# Remodelling a minibinder against a Micrococcales nuclease

The target was a nuclease from Micrococcales, possibly a single domain of the protein. Its binding site was a largely nonpolar surface of strands and adjoining loops, with a few acidic side chains.

Target sequence: MSNPSRTDVLPIQEVVAKASPSAWLDGLVLSSRPAELTVVLLDGGVRTLTTGAGAPVGEPVAVHPVAELVAVGGVWFSARAEVAVEA

Starting minibinder, 66 residues: SEEEEELSIEDFAGFANPEKFIKRLEKVASKDPELLARFNELESKGFSKKDLREFGREVIRVLLRR

Structure prediction before any mutation:
């Protein structure tokens, strides 16, 4: 219930995620850098996220694009999808 | 220590459905016979955290294949 770790997840994000559990997208960590997590989705596609979450390459993760969350090791982190490279 | 522990339910607690995740991994692995053989081997032994991460790296290579 309580988590001593610092959280950057807002209550509204939790509400949105819990109301739309089917929106979670399963993936694997492609790369992890400070404040930047790149995920390859199991259904295809790559997402680059601005997040405090980090994990080793190959680690299972889930992304909630509506609530702007990433789940790593059972912990939710705020995760904003980065805008694609400008055309 | 947790470095060589088998995969636990807690590792998937943030996912909507851990069983669905594993089924999706198997589906991706089925596109590559060697990867599928590795998946079946690991499933029969029980995935450790290390095994899952290493397997995930190989899955990534398949997912990014042109």
């Amino acid at each position: 219930m309580s988590n001593p770790s610092r959280t950057d997840v807002l209550p509204i994000q939790e509400v949105v995620a819990k109301a739309s559990p089917s929106a979670w997208l399963d993936g694997l960590v492609l790369s992890s850098r400070p404040a930047e997590l790149t995920v390859v989705l199991l259904d295809g596609g790559v997402r680059t996220l601005t997040t405090g979450a980090g994990a080793p390459v190959g680690e299972p993760v889930a992304v909630h694009p509506v609530a702007e969350l990433v789940a790593v090791g059972g912990v939710w982190f705020s995760a904003r999808a980065e805008v694609a490279v400008e055309a | 220590s947790e470095e060589e522990e088998e995969l636990s339910i807690e590792d998937f607690a943030g996912f909507a459905n851990p069983e669905k995740f594993i089924k999706r991994l198997e589906k991706v692995a089925s596109k590559d016979p060697e990867l599928l053989a590795r998946f079946n081997e690991l499933e029969s032994k029980g995935f450790s955290k290390k095994d899952l991460r290493e397997f995930g790296r190989e899955v990534i290579r398949v997912l990014l294949r042109r």

Initially, binder Phe15, Phe21 and Leu52 gathered around target Pro60, while binder Val59, Ile60 and Leu63 covered a patch formed by target Leu28, Leu30, Val40 and Leu42. Binder Arg24 and Arg53 paired with target Asp26 and Glu59, respectively.

In each round, a script applied replacements to the best design so far, the current lead. All structures and outcomes came from computation, with no experimental measurement.

## The loop before helix 1 and the acidic contacts

Round 1 introduced G14Y/R53S/L63F. Binder Gly14 had grazed the target, Arg53 had touched target Pro56 and paired with Glu59, and Leu63 had rested on target Val40 and Leu42. In predicted binding, the variant was impaired, and it was dropped. Tyr14 found no lasting contact, Ser53 offered Glu59 only a hydrogen bond, and Phe63 lay against target Leu30 and Val40. The lost salt bridge was one plausible cause.

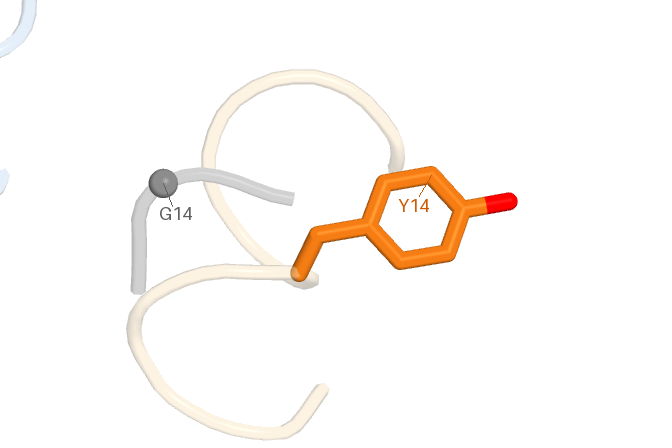
G14Y, with the old binder overlaid on the new pose, the old residue gray and the new orange; target residues, blue in close-ups, are too distant to appear. Each close-up shows one of several predicted models, with close polar atoms joined by dashes; the description keeps to bonds found in a majority of the models.

Round 2 tested D11Y/A16G/R24K. Binder Asp11 had brushed target Gly73 and Gly74, Ala16 had touched target Trp24, and Arg24 had paired with target Asp26. Upon replacement, the complex was predicted to form about as readily, so the starting design stayed. Lys24 kept the salt bridge and added one to target Asp43, while Gly16 nearly lost Trp24. These effects may have cancelled.

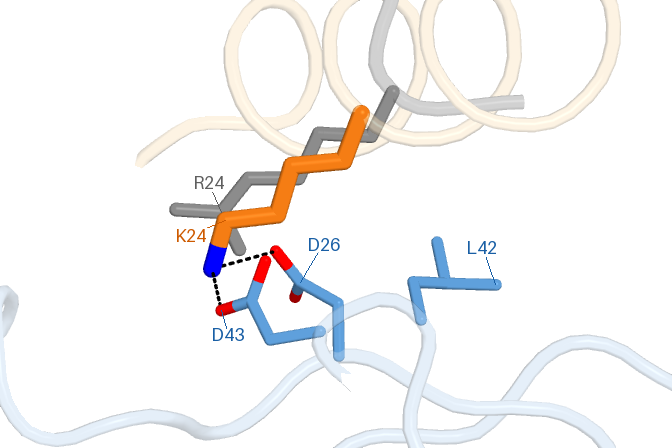
R24K beside target Asp26, Leu42 and Asp43.

Round 3 brought D11E/A16P/K20R. Binder Ala16 had rested on target Trp24, Asp11 had made only glancing contact, and Lys20 had no regular partner. In the model, these replacements appeared to improve binding, and the variant became the current lead. Pro16 fitted against target Trp24, Ala62 and Ala71, while Arg20 formed a salt bridge with target Asp26 and a hydrogen bond to the Trp24 backbone. Glu11 stayed free. A stiffer loop, arginine's ability to bond in several directions, or both could have helped.

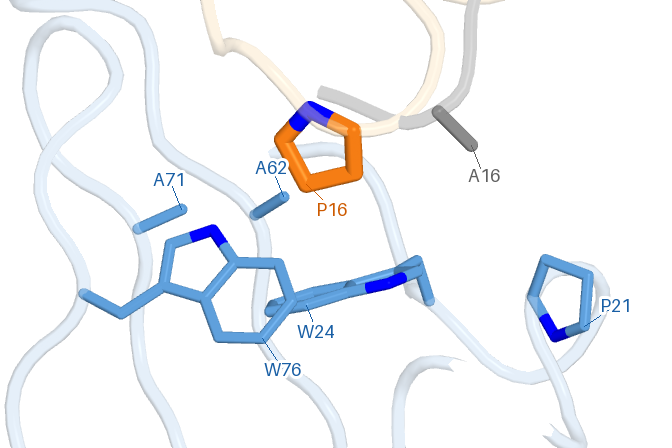
A16P among target Pro21, Trp24, Ala62, Ala71 and Trp76.

In round 4, the binder was changed by E10D/F15V. Its Glu10 had no lasting target contact, whereas Phe15 had covered target Pro60, Val61 and Ala62. No net effect on predicted binding followed, and the current lead was kept. Val15 covered the same residues, and binder Gly14 gained a backbone hydrogen bond with target Gly74. An aromatic ring therefore seemed dispensable here.

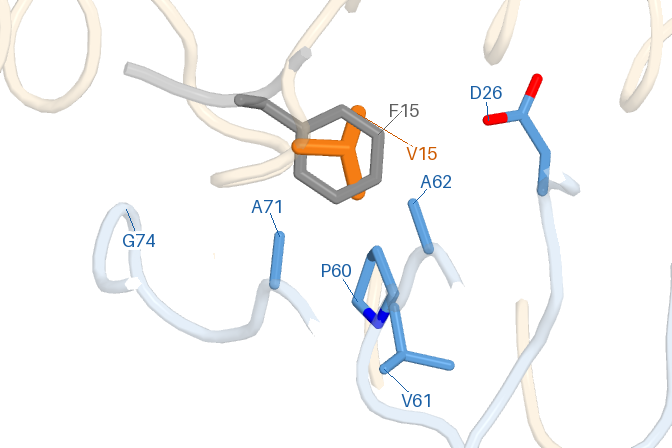
F15V near target Pro60, Val61, Ala62 and Gly74.

Round 5 combined P16L/R20V/D51E. Binder Pro16 had nestled against target Trp24, Ala62 and Ala71, Arg20 had bonded to target Trp24 and Asp26, and Asp51 had no partner. The result was predicted to be a poorer binder than the current lead. None of the new side chains held a target contact, which supported the idea that Pro16, Arg20 or both secured this edge.

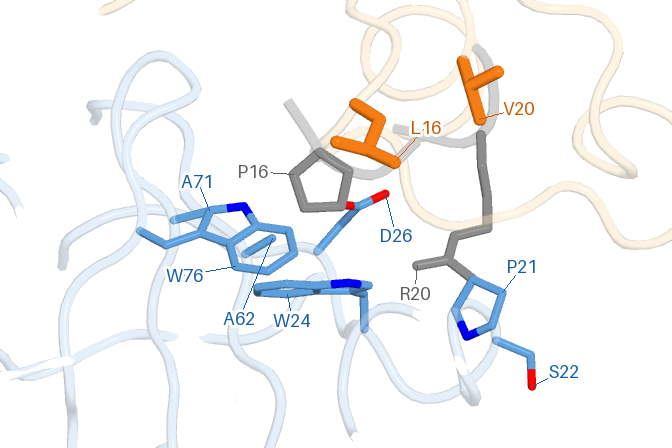
P16L/R20V with target Trp24, Asp26, Ala62 and Ala71.

## Helices 1 and 3 on the target strands

Round 6 applied R20E/F21M/L64K. Binder Arg20 had paired with target Asp26, Phe21 had lain against target Asp26, Leu42 and Pro60, and Leu64 had skimmed target Leu30 and Val40. The computed binding outcome, relative to the current lead, was a large loss. Glu20 lost the salt bridge, Met21 fell short of Leu42, and Lys64 made no lasting contact. Charge repulsion at Asp26 and thinner nonpolar packing were likely contributors.

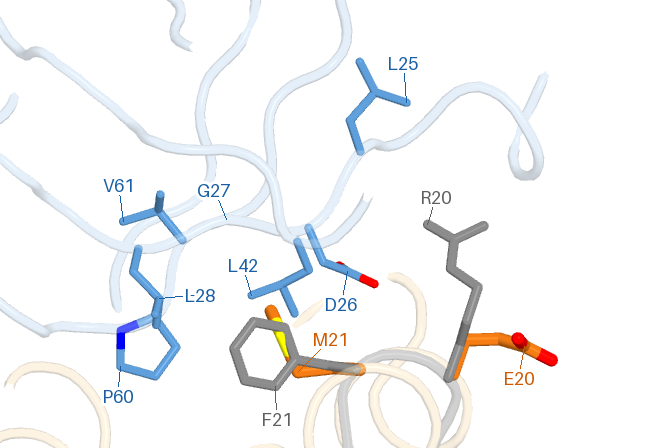
R20E/F21M near target Asp26, Leu28, Leu42 and Pro60.

Round 7 introduced A13N/F15V/F55L. Of these binder residues, only Phe15 had regularly touched the target, at Pro60, Val61 and Ala62. In modelled binding, the variant was improved, and it became the current lead. Val15 preserved that packing, Asn13 brushed target Gly74, and binder Gly14 again bonded to the Gly74 backbone. Leu55 remained off the interface. Since F15V had accompanied no gain in round 4, the other replacements probably mattered, although their contacts did not show how.

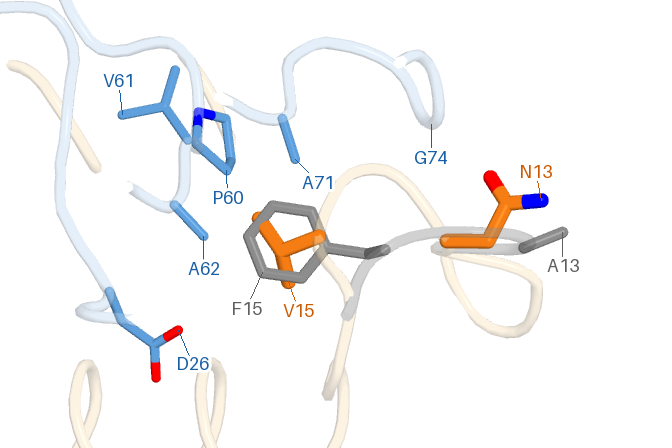
A13N/F15V near target Pro60, Val61, Ala62 and Gly74.

Round 8 tested I60F/L64Y. Binder Ile60 had sat on target Leu28, Leu30 and Val40, with Leu64 grazing the latter two. With these replacements, the complex was predicted to form far less readily. Phe60 exchanged target Leu28 for Val46, and Tyr64 hydrogen-bonded to the backbone of target Gly45 and Val46. Contacts shifted as far away as binder Val15 and Arg20, suggesting that the bulky rings disturbed the overall fit.

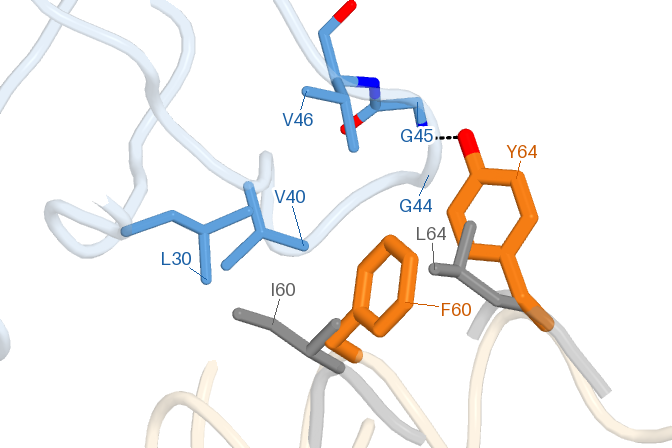
I60F/L64Y by target Leu30, Val40, Gly45 and Val46, with the old binder overlaid on the new pose.

Round 9 made the reversions N13A/L55F. Binder Asn13 had brushed target Gly74, and Leu55 had no target partner. The pair appeared to impair computed binding. Ala13 merely grazed target Pro60, and Phe55 stayed off the interface. Because Val15 was retained, the comparison pointed to Asn13, Leu55 or both as contributors to the earlier gain.

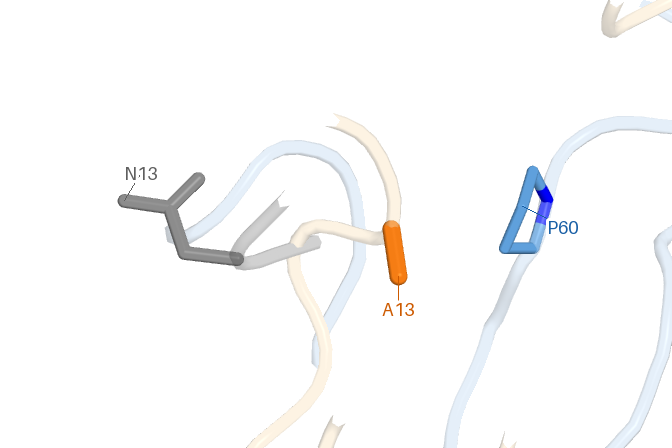
N13A near target Pro60, with the old binder overlaid on the new pose.

In round 10, the binder was changed by E11D/L55F/E58L, all at positions without lasting target contact. What followed for predicted binding was impairment. The new residues did not engage the target either. Both this variant and the previous one restored Phe55, hinting that leucine better suited the binder's own packing, though neither isolated it.

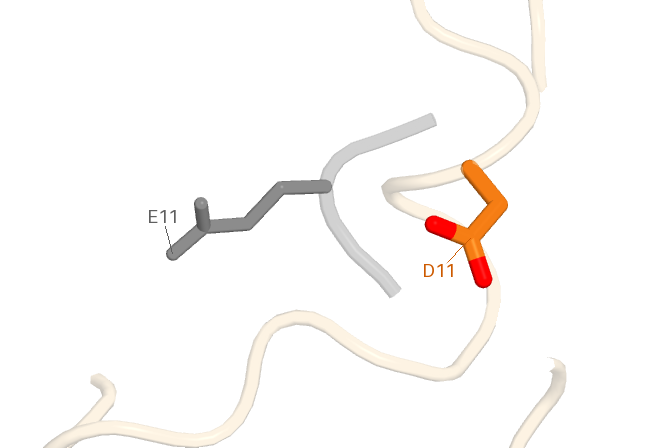
E11D, with the old binder overlaid on the new pose and no target residue near enough to draw.

## The tail and the middle of helix 3

Round 11 combined L7I/L64P. Binder Leu7 had no target partner, and Leu64 had only skimmed target Leu30 and Val40. The result was predicted to be a better binder than the current lead, and took its place. Pro64 rested on target Gly44 and made a backbone hydrogen bond with Gly45. Binder Arg65 reached target Val46, and Gly14 added a backbone bond to target Gly73. With Ile7 still out of contact, the likelier explanation was that proline shaped the tail to fit the target backbone.

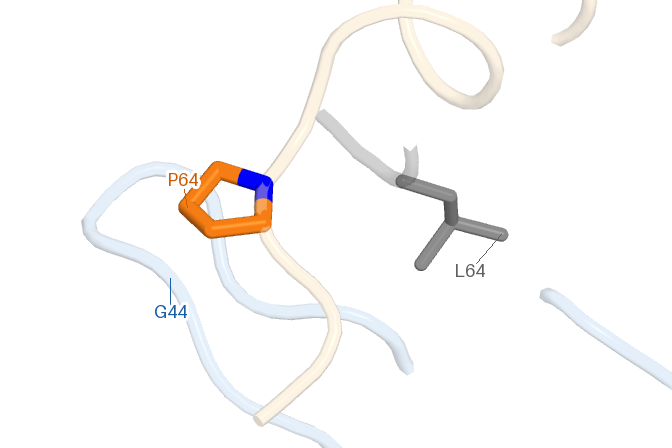
L64P beside target Gly44, with the old binder overlaid on the new pose.

Round 12 applied E26R/S48T/G56N. Binder Glu26 and Ser48 had no regular target contacts, while Gly56 had lightly touched target Leu28 and Gly58. Against the current lead, the predicted binding outcome was a large loss. Asn56 pressed against both and hydrogen-bonded to the Gly58 backbone, but binder Leu52 left target Pro60 and Gly14 lost its bond to target Gly73. A side chain at this close approach may have displaced the helix.

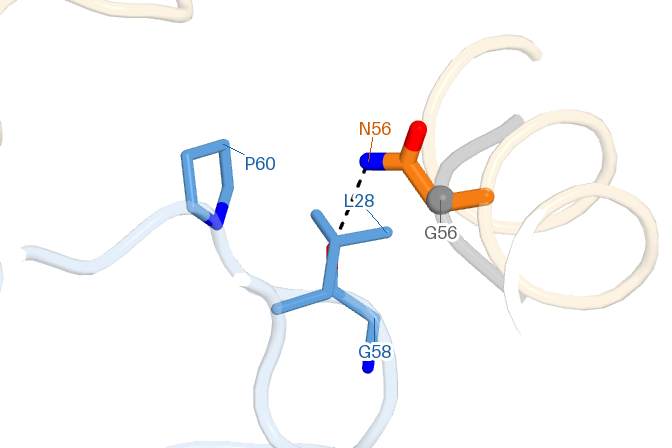
G56N with target Leu28, Gly58 and Pro60.

Round 13 introduced N17D/S48T/G56N. Again, only binder Gly56 had been within reach of the target, at Leu28 and Gly58. In computed binding, the variant was greatly impaired. Asn56 made the same new contacts, and binder Leu52 and Gly14 suffered the same losses. This implicated the shared replacements without separating Thr48 from Asn56.

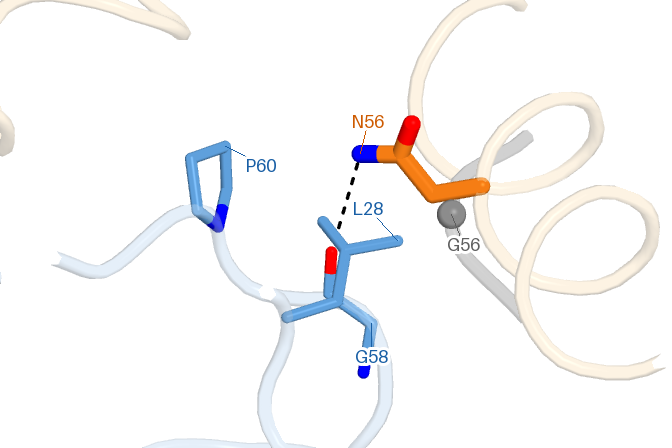
G56N facing target Leu28, Gly58 and Pro60.

## The periphery and the surface around target Pro60

Round 14 tested S8G/E43I, at binder positions in the opening loop and helix 2 that had no steady hold on the target. Upon replacement, the complex was predicted to form much less readily. Neither new residue engaged the target, although binder Gly14 and Arg53 lost target Gly73 and Gly58, respectively. Direct contacts did not explain so large an effect.

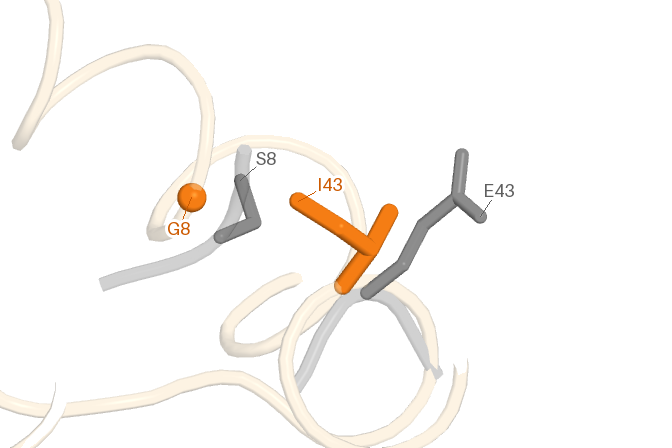
S8G/E43I, with no target residue near enough to draw.

Round 15 brought G14I/L25S/R53H. Binder Gly14 had bonded to target Gly73 and Gly74, Leu25 had grazed target Leu42, and Arg53 had paired with target Glu59. The replacements appeared to impair modelled binding severely. Ile14 touched target Pro60 and Gly73 but kept only the Gly74 bond, His53 traded the salt bridge for a hydrogen bond, and Ser25 still grazed Leu42. Binder Pro64 also lost its contacts, so several anchors probably weakened together.

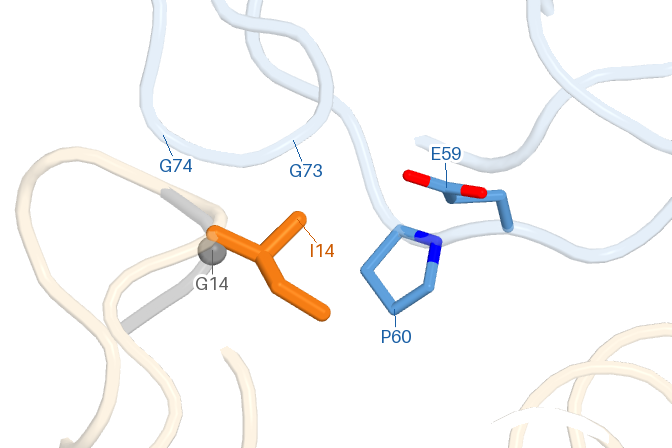
G14I among target Glu59, Pro60, Gly73 and Gly74.

In round 16, the binder was changed by E6I/G56N/P64L. Its Glu6 had no partner, Gly56 had skimmed target Leu28 and Gly58, and Pro64 had engaged target Gly44 and Gly45. Weaker predicted binding followed. Asn56 again bonded to Gly58, Ile6 stayed free, and Leu64 made only glancing contacts. Crowding at the helix and a looser tail were both plausible causes.

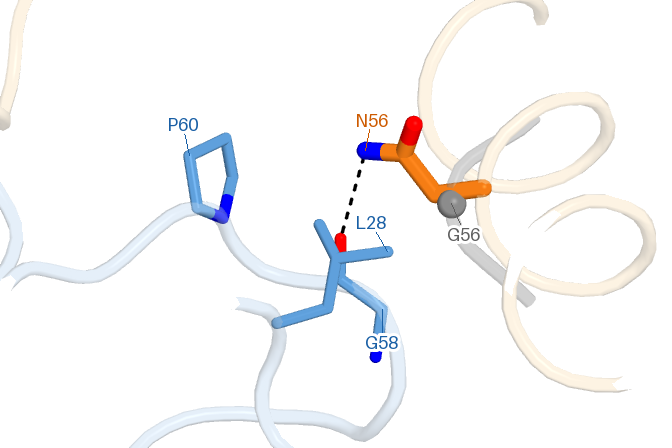
G56N alongside target Leu28, Gly58 and Pro60.

Round 17 applied G56N/P64L alone, replacing the glycine near target Gly58 and the proline on target Gly44. This was predicted to be a poorer binder than the current lead. Asn56 and Leu64 behaved as before, suggesting that E6I had mattered little. The loss was smaller than in rounds 12 and 13, so Asn56 by itself probably did not account for those larger drops.

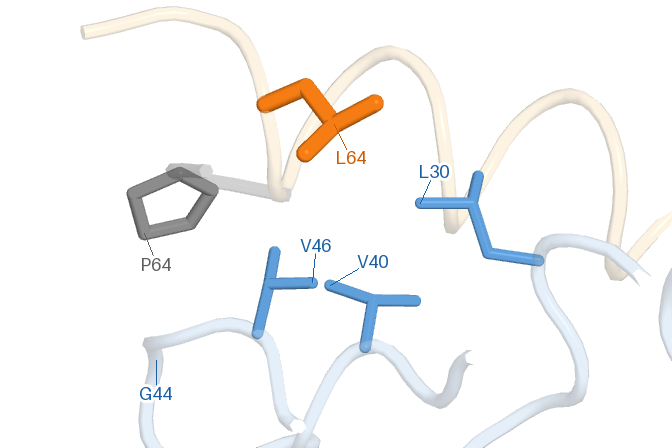
P64L near target Leu30, Val40, Gly44 and Val46.

Round 18 combined F12K/F21I/I60R. Binder Phe12 and Phe21 had both touched target Pro60, and Ile60 had covered target Leu28, Leu30 and Val40. The computed binding outcome, compared with the current lead, was a large loss. The binder could not be placed reliably, leaving its new contacts unknown. Putting charges against nonpolar surfaces was a reasonable suspect.

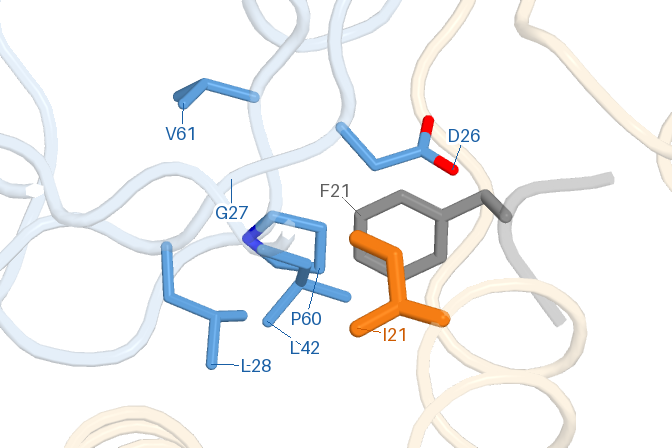
F21I with target Asp26, Leu28, Leu42 and Pro60.

Round 19 introduced F12L/P64L. Binder Phe12 had rested on target Pro60, and Pro64 had held target Gly44 and Gly45. In predicted binding, the variant was greatly impaired. Both leucines made only faint contact, and binder Arg65 left target Val46. The interface had probably loosened at both the loop and the tail.

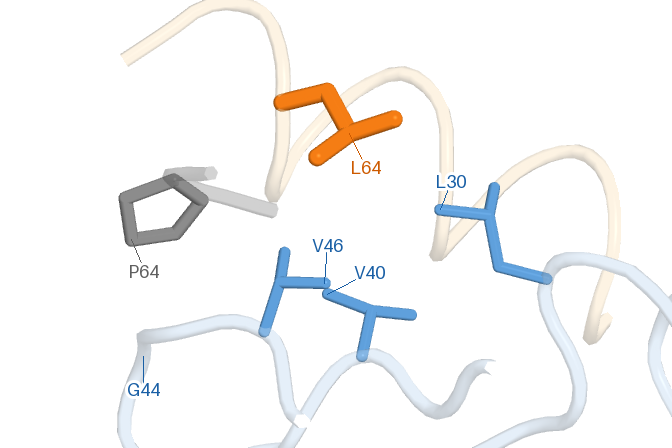
P64L beside target Leu30, Val40, Gly44 and Val46.

## The whole interface

The best design was the lead from round 11, carrying L7I/D11E/A13N/F15V/A16P/K20R/F55L/L64P. It was predicted to bind far better than the starting design, with a confidently modelled interface.

Final sequence: SEEEEEISIEEFNGVPNPERFIKRLEKVASKDPELLARFNELESKGFSKKDLRELGREVIRVLPRR

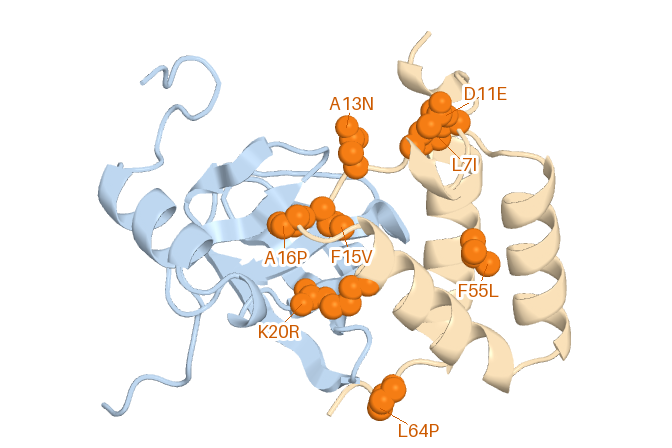
The final complex, with the target pale blue, the binder pale orange and side chains that differ from the start as orange spheres.

The predictions favored a nonpolar center, with binder Phe12, Val15, Phe21 and Leu52 around target Pro60, and binder Val59, Ile60 and Leu63 on the target's leucine and valine patch. Position 15 accepted valine or phenylalanine. At the edges, they favored positive side chains: binder Arg20 and Arg24 (or possibly Lys24) against target Asp26, and binder Arg53 against target Glu59.

They also favored residues that shape the binder's backbone: Pro16 beside target Trp24, Pro64 beside target Gly44, and glycine at positions 14 and 56, where the chains approached closely. Leu55 seemed worth keeping despite lying off the interface.

Disfavored designs put an acid near target Asp26, charges on the nonpolar center, bulky rings at binder positions 60 and 64, or side chains in place of those glycines. Because the replacements came in groups, these preferences remained inferences, but a new local contact repeatedly failed to improve predicted binding when established contacts elsewhere were lost.